Researcher: The target is DnaJ homolog subfamily C member 13 from Culex pipiens, possibly just one domain of it: MASATAASAASGARENVDLECFLVTKHSWKGKYKRIFSIGSTGVSTYNLDKFDLTNRWQYNEVVSVLPNKSGNTAYEFVLNLRKDKKVDTIKLSSEYRSEILTSLLKYYKEFSDKPKHITVRTGSA

The starting design is a 76-residue minibinder: MSLSDEELLKIADKLYLIYQRIKFGGGSSSKFEISEDDKPEYSKESLELLERLLVEKKGMSREEARELVSQFFKVR

In silico complex, binder last:
Amino acid sequence: MASATAASAASGARENVDLECFLVTKHSWKGKYKRIFSIGSTGVSTYNLDKFDLTNRWQYNEVVSVLPNKSGNTAYEFVLNLRKDKKVDTIKLSSEYRSEILTSLLKYYKEFSDKPKHITVRTGSA
Amino acid sequence: MSLSDEELLKIADKLYLIYQRIKFGGGSSSKFEISEDDKPEYSKESLELLERLLVEKKGMSREEARELVSQFFKVR
């Protein structure tokens, strides 16, 4: 286990510890919002900029796919497809750190997922 | 607006992780830009406490901590 910082509750609680954080833009129907995208010991999270309050968190077993957007003009975009409580959600993000995010996500997914499944990650350009 | 001690610690922890990516990753600091209109406003006192946490708990230089905090927040 590649835990860089053991949390005070490492003795048995499944507490998330943020391991890498990136500034991203979240693209929604209401607009574009800056968020902090976190890759952690239990899954991924997003935080707002106002007080870095948690806006979303998903366990690794809830991540279906992480795909760079290949719709042509959007070099820094990627899409998270997530399954939570039988509901599938799609989150569109962009970042100049896209390649680092995808690489780190795959690394930590493989390291911390109890039963890793096929996760689709494509890093090539169109 | 003022930040609680709990909020300051939470923010400092995440800022430090972002700082590490900027400084020791493959990118440059110019990859990290937030427009002034998108920056939350906080009191000078809160931002100075945040800077101090980065220096004292994370070992950043005072200049680096000030620069990092100013990239995310502006003074009310």

How does it sit on the target?

Modeller: All the structures and outcomes here are computed predictions, untested by experiment. The binder's first helix lays I11, L15, L17 and I18 across a largely nonpolar surface that includes target L19, C21, I36 and F52. Around it, binder E7, K10, K14 and R21 form salt bridges with target K51, D53, D18 and E20, respectively.

In the following loop, binder F32 and I34 rest on target L23, and binder Y42 hydrogen-bonds to target D50. Near the binder's C-terminus, F72 and F73 also reach target F52.

Researcher: Take that as the reference, to be replaced whenever a variant does better. Imagine a version differing only by F72→H/F73→D. How would its affinity compare?

Modeller: Its predicted affinity is far lower. In the reference, F72 in the binder's third helix lies against target L49 and F52, and F73 just beyond it also meets F52. The variant cannot be placed reliably on the target. A polar ring and an acid probably suit this greasy patch poorly, though their effects aren't separated here.

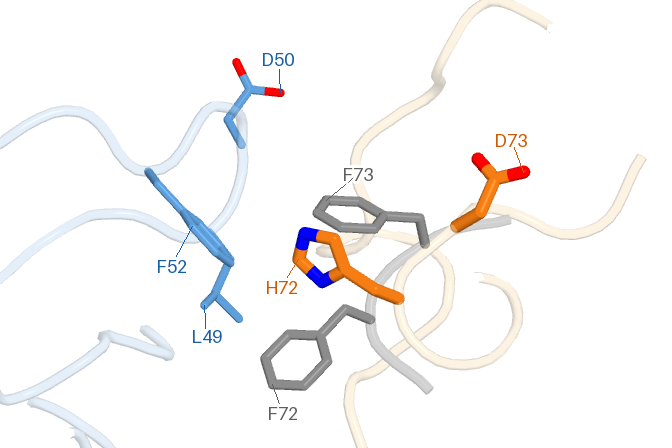
F72→H/F73→D beside target L49, D50 and F52, with old side chains gray, new ones orange and target residues blue. The close-ups each come from a single predicted structure, whose polar contacts are dashed; a bond that most other predictions lack is treated as absent in the text.

Researcher: Does M1→F/E7→S retain, exceed or fall short of the reference's binding?

Modeller: It is predicted to fall short. At the binder's N-terminus, M1 only grazes target K51, whereas F1 settles against D50 and K51. In the first helix, however, S7 gives up the packing and salt bridge that E7 makes with target K51. Binder K10 also loses its bridge to target D53, and binder Y42 a hydrogen bond to target D50. The polar losses may outweigh the new packing, but neither swap is isolated.

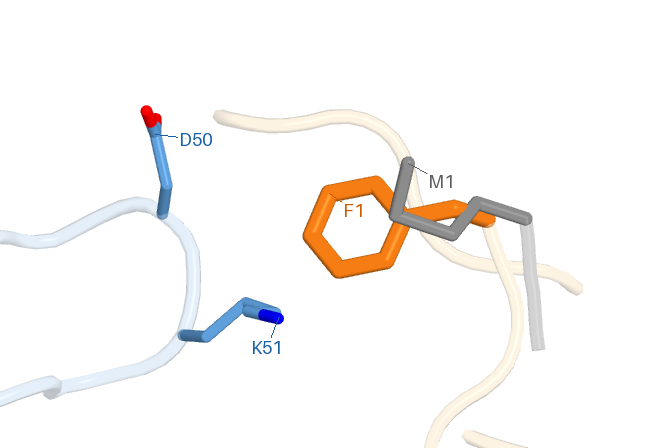
M1→F with target D50 and K51.

Researcher: I need a binder at least as good as the reference. Does E33→D clear that bar?

Modeller: Yes, the prediction has it surpassing the reference, so D33 is carried forward. This loop residue keeps its negative charge and shortens by a methylene. Both versions only brush target K34, so the contacts don't explain the gain.

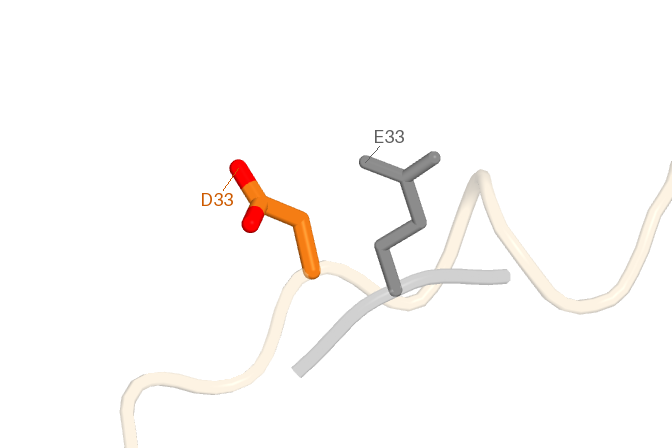
E33→D, with no target residue near enough to draw.

Researcher: Is R21→Y favourable or unfavourable for binding?

Modeller: Unfavourable, as modelled. R21, in the binder's first helix, forms a salt bridge with target E20 and leans on F22. Tyrosine lies against target E20, F22 and E100, but cannot supply the bridge. With those acids nearby, a positive side chain seems a better match than a neutral ring.

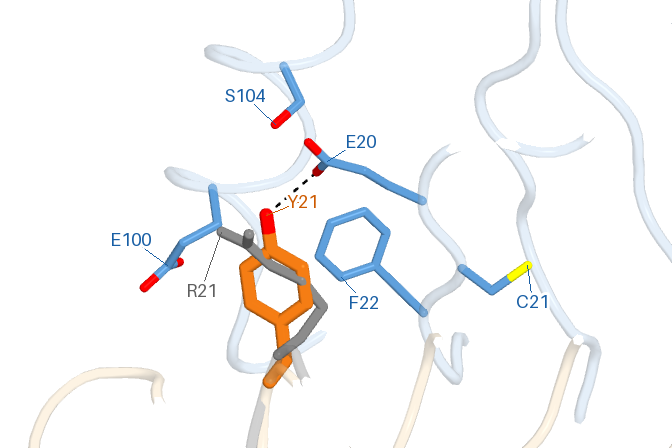
R21→Y among target E20, C21, F22, E100 and S104.

Researcher: Would I22→T strengthen the binder's grip?

Modeller: No, predicted binding stays roughly where it is, and I22 remains. Either side chain at this first-helix position only skims target Y97, which may be why a smaller, more polar one makes little difference.

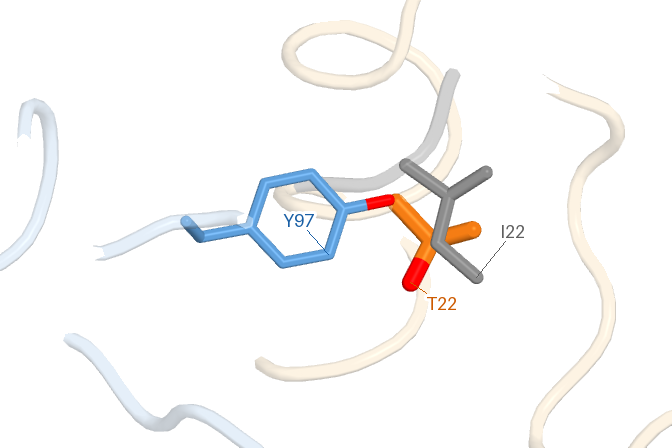
I22→T near target Y97.

Researcher: Suppose I claim that the D38→E variant binds better than the reference. Do you agree?

Modeller: I agree, it is predicted to bind better, and it becomes the reference. In the binder's loop, D38 makes only glancing contact with target K34 and L49, while E38 forms a salt bridge with K34. The extra methylene plausibly helps by bringing an acidic partner within reach of that lysine. The gain comes despite binder K10 losing its hydrogen bond to the backbone of target K51.

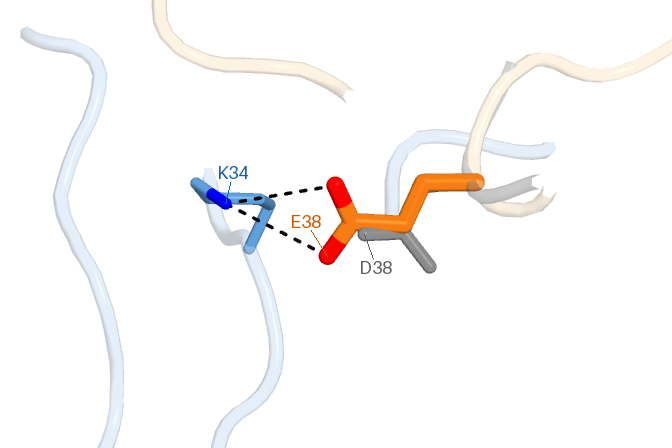
D38→E beside target K34.

Researcher: Picture the reference with only S35→E changed. How does its affinity compare?

Modeller: Computed affinity is comparable, so the swap isn't kept. Neither side chain at this loop position engages the target consistently, leaving the added charge without a partner there. Elsewhere, binder K10 regains its hydrogen bond to the backbone of target K51, while binder Y42 stops resting against K51.

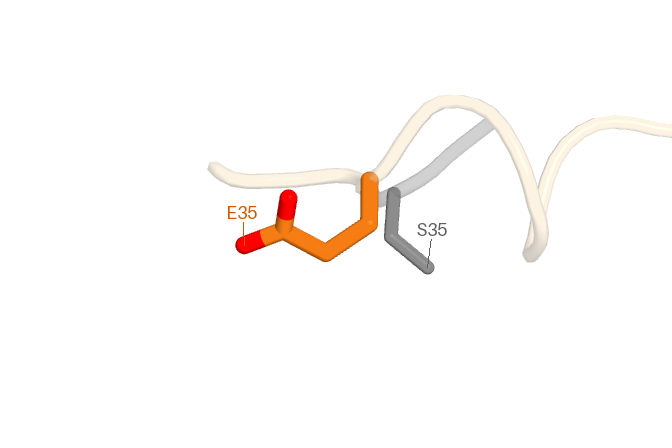
S35→E, with no target residue close enough to show.

Researcher: Does K10→R exceed the reference's binding, retain it or fall short?

Modeller: It retains it in the prediction, and K10 stays. In the current reference, this first-helix lysine has no lasting target contact. Arginine hydrogen-bonds to the backbone of target K51 and forms a salt bridge with D53. Such polar contacts compete with water, which might explain why they bring no clear benefit.

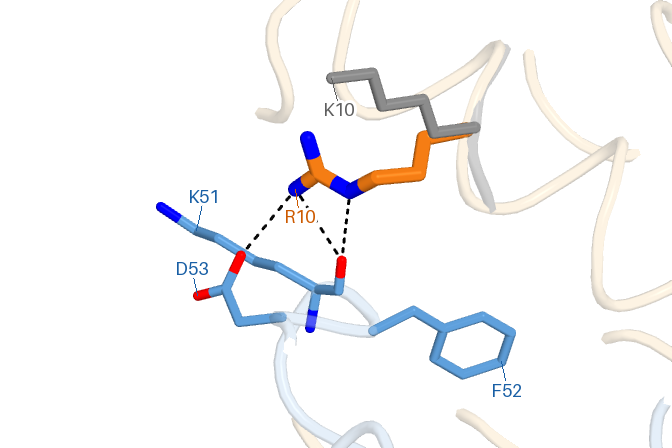
K10→R with target K51, F52 and D53.

Researcher: Is K57→R at least as good as the reference?

Modeller: Yes, it is expected to match it, though not to replace it. Position 57 is in the binder's second helix, where neither positive side chain holds on to the target. Binder M1 and K10 pick up contacts with target K51, without evident benefit.

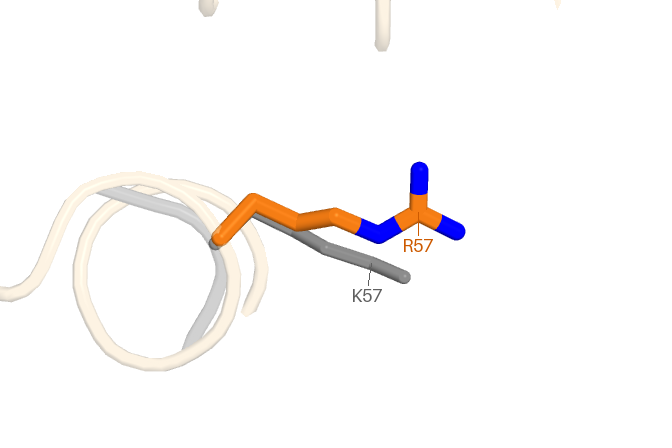
K57→R, with no target residue within drawing range.

Researcher: State whether D33→W is favourable or unfavourable.

Modeller: Neither; it looks neutral in the model, so D33 stays. In the current reference, this loop residue hydrogen-bonds to target K34 through its own backbone. Tryptophan does the same, which may be why so different a side chain is tolerated. Binder P40 and Y42 lose their packing against target D50 and K51, respectively, at no apparent cost.

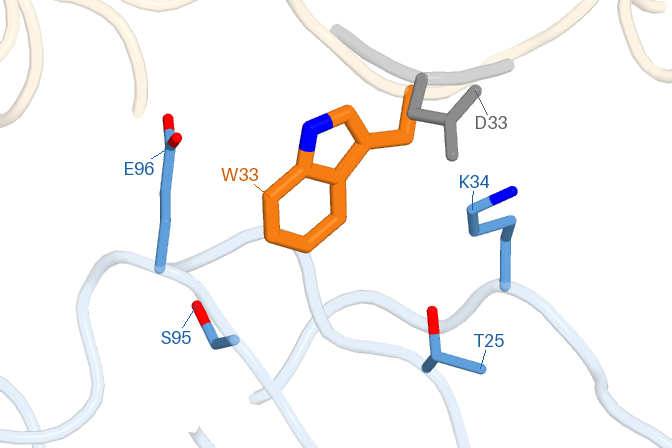
D33→W with target T25, K34, S95 and E96.

Researcher: Would E38→V tighten the hold on the target?

Modeller: No, it weakens the predicted grip. Short, nonpolar valine loses the loop's salt bridge to target K34 and finds no stable contact in its place. Binder P40 also comes off target L49, and the hydrogen bond from binder Y42 to the target backbone moves from K51 to D50. Leaving K34 without an acidic partner is the likely cost.

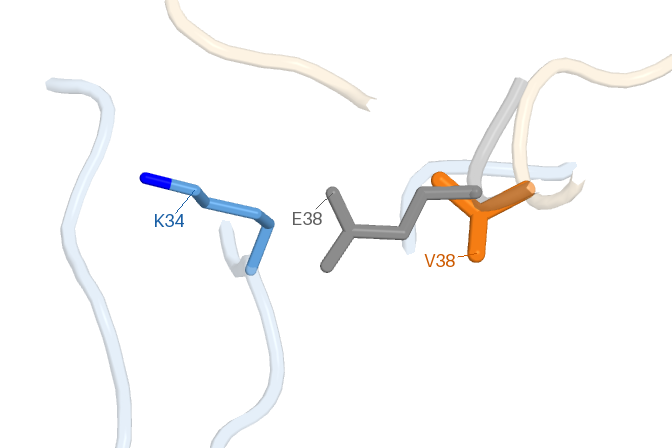
E38→V beside target K34.

Researcher: Claim: L15→M/L17→F makes a better binder than the reference. Agree or disagree?

Modeller: Disagree; it is predicted to bind far worse. Both first-helix positions keep their neighbours, with M15 on target F52, and F17 on target D18, L19 and C21. At target K51, binder K10 gains a hydrogen bond and binder Y42 loses its packing. These changes don't account for so large a drop. Flexible methionine or bulky phenylalanine may fit less well than leucine, but I can't assign the loss to either.

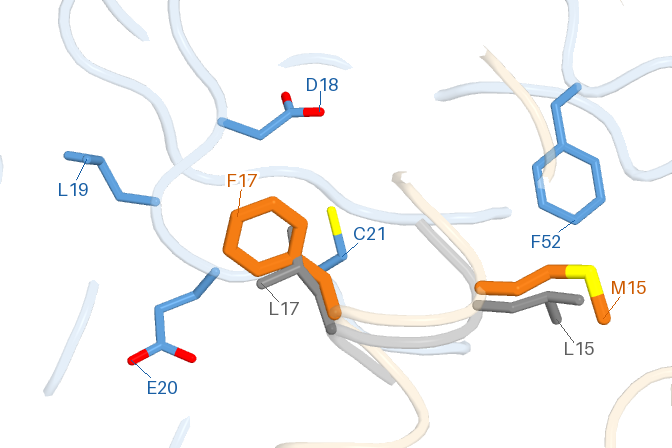
L15→M/L17→F with target D18, L19, E20, C21 and F52.

Researcher: If the only difference is S29→G, what happens to affinity?

Modeller: Predicted affinity is roughly unchanged, and the reference stands. S29 has no persistent target contact, and glycine, which allows the loop more freedom, merely brushes target Y97. Binder K10 again gains its hydrogen bond to target K51 as binder Y42 loses its packing there.

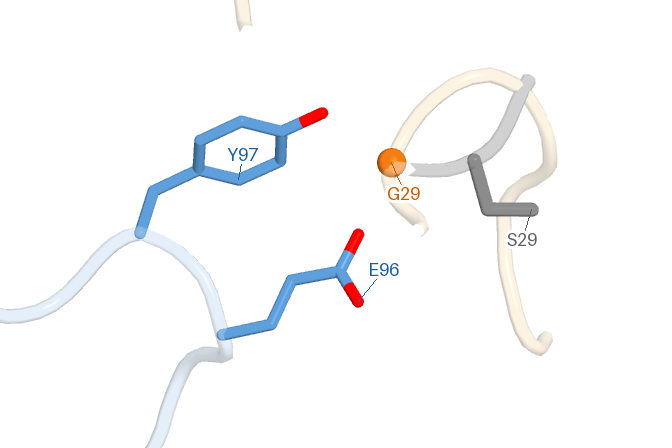
S29→G near target E96 and Y97.

Researcher: Determine whether M1→S/I18→L retains, exceeds or falls short of the reference's binding.

Modeller: It is predicted to exceed it, and both swaps enter the reference. Neither M1 nor S1 holds a target contact. In the first helix, I18 sits against target C21 and I36, and L18 keeps those while also reaching F22. Leucine branches farther from the backbone and may fit this nonpolar surface better, although no variant separates it from S1.

Elsewhere, the backbone of binder G26 gains a hydrogen bond to target E100, and binder Y42 switches from the backbone of target K51 to that of D50. Binder K14 and P40 lose their packing against target C21 and L49, respectively.

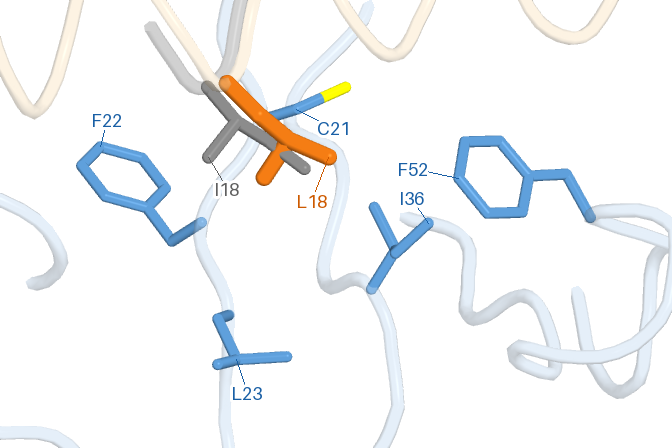
I18→L among target C21, F22, L23, I36 and F52.

Researcher: I need to match or beat this reference. Does E38→D manage that?

Modeller: Yes, it matches it in the prediction, though the reference keeps E38. The shorter acid loses its salt bridge and only grazes target K34, but binder D33 now bridges to that lysine. This handover could explain why reversing a previously helpful swap costs so little: the loop still gives K34 an acidic partner.

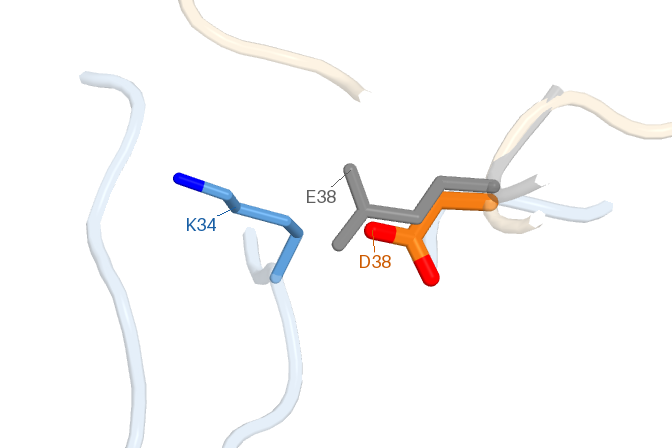
E38→D beside target K34.

Researcher: Is F72→N favourable or unfavourable?

Modeller: Strongly unfavourable, by prediction. The third-helix phenylalanine covers target L49 and F52, and with small, polar asparagine there, no trustworthy bound arrangement emerges. Binder F73 is unchanged this time, so the swap at 72 is enough by itself. Together with F72→H/F73→D, this suggests the patch needs a large hydrophobic partner.

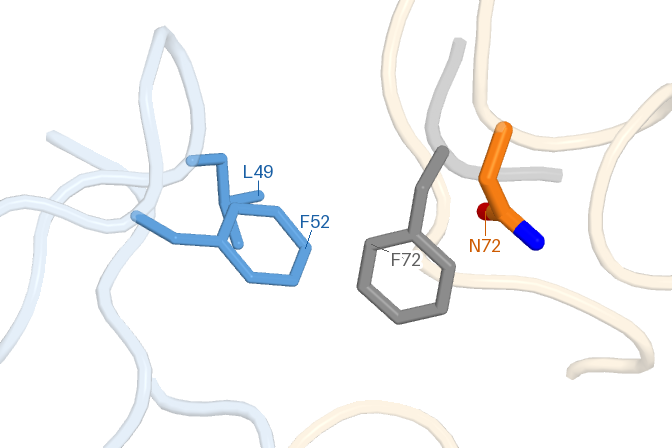
F72→N with target L49 and F52.

Researcher: Would S29→H strengthen the grip?

Modeller: No, modelled binding stays about level, and S29 remains. In this reference the loop serine lightly touches target E96 and Y97, while histidine skims only E96. The backbone hydrogen bond from binder G26 to target E100 disappears without a clear penalty. As with glycine, the position seems too peripheral to matter much.

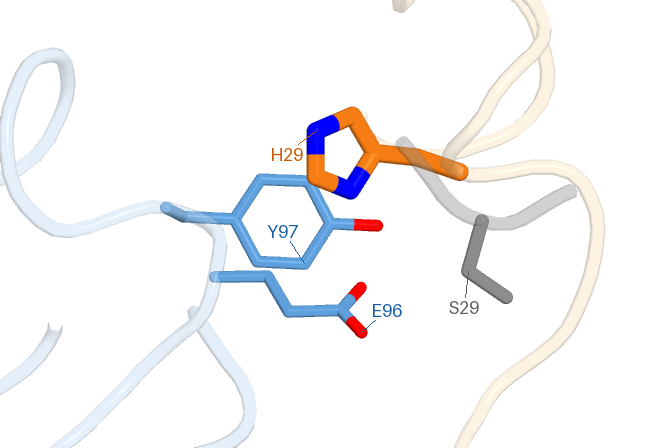
S29→H near target E96 and Y97.

Researcher: Which design comes out best overall?

Modeller: The one carrying M1→S/I18→L/E33→D/D38→E. It is predicted to bind far better than the start, with a confidently modelled interface. Its sequence is: SSLSDEELLKIADKLYLLYQRIKFGGGSSSKFDISEDEKPEYSKESLELLERLLVEKKGMSREEARELVSQFFKVR

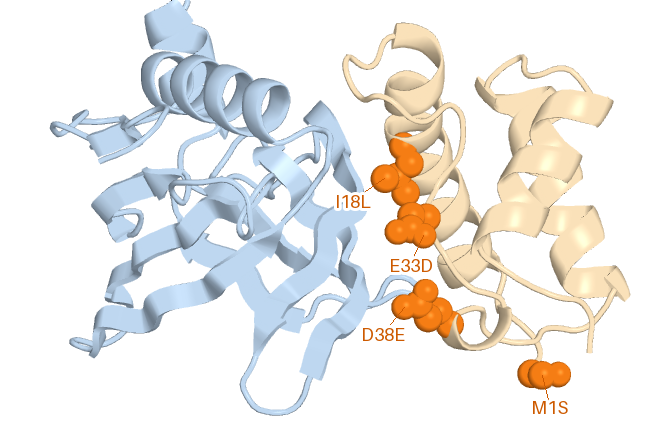
The whole final complex, with the target pale blue, the binder pale orange and side chains that differ from the start as orange spheres.

Researcher: What does this target want from a binder?

Modeller: The predictions favour a hydrophobic centre with matched charges around it. Binder F72 covers target L49 and F52, with binder I11, L15 and F73 also gathered around F52. Binder L17 and L18 lie on the strand around target C21, and binder F32 and I34 cover target L23, though I11, F32 and I34 are never varied. At the edges, the predictions favour arginine at binder position 21 for target E20, and a loop acid that reaches target K34, either E38 or, in the E38→D variant, D33.

They argue against polar residues at binder position 72, against trading the charges at 21 and 38 for tyrosine and valine, and against the pairs L15→M/L17→F and M1→F/E7→S. The swaps tried at binder positions 10, 22, 29, 35 and 57 leave predicted binding about the same, even where they add contacts.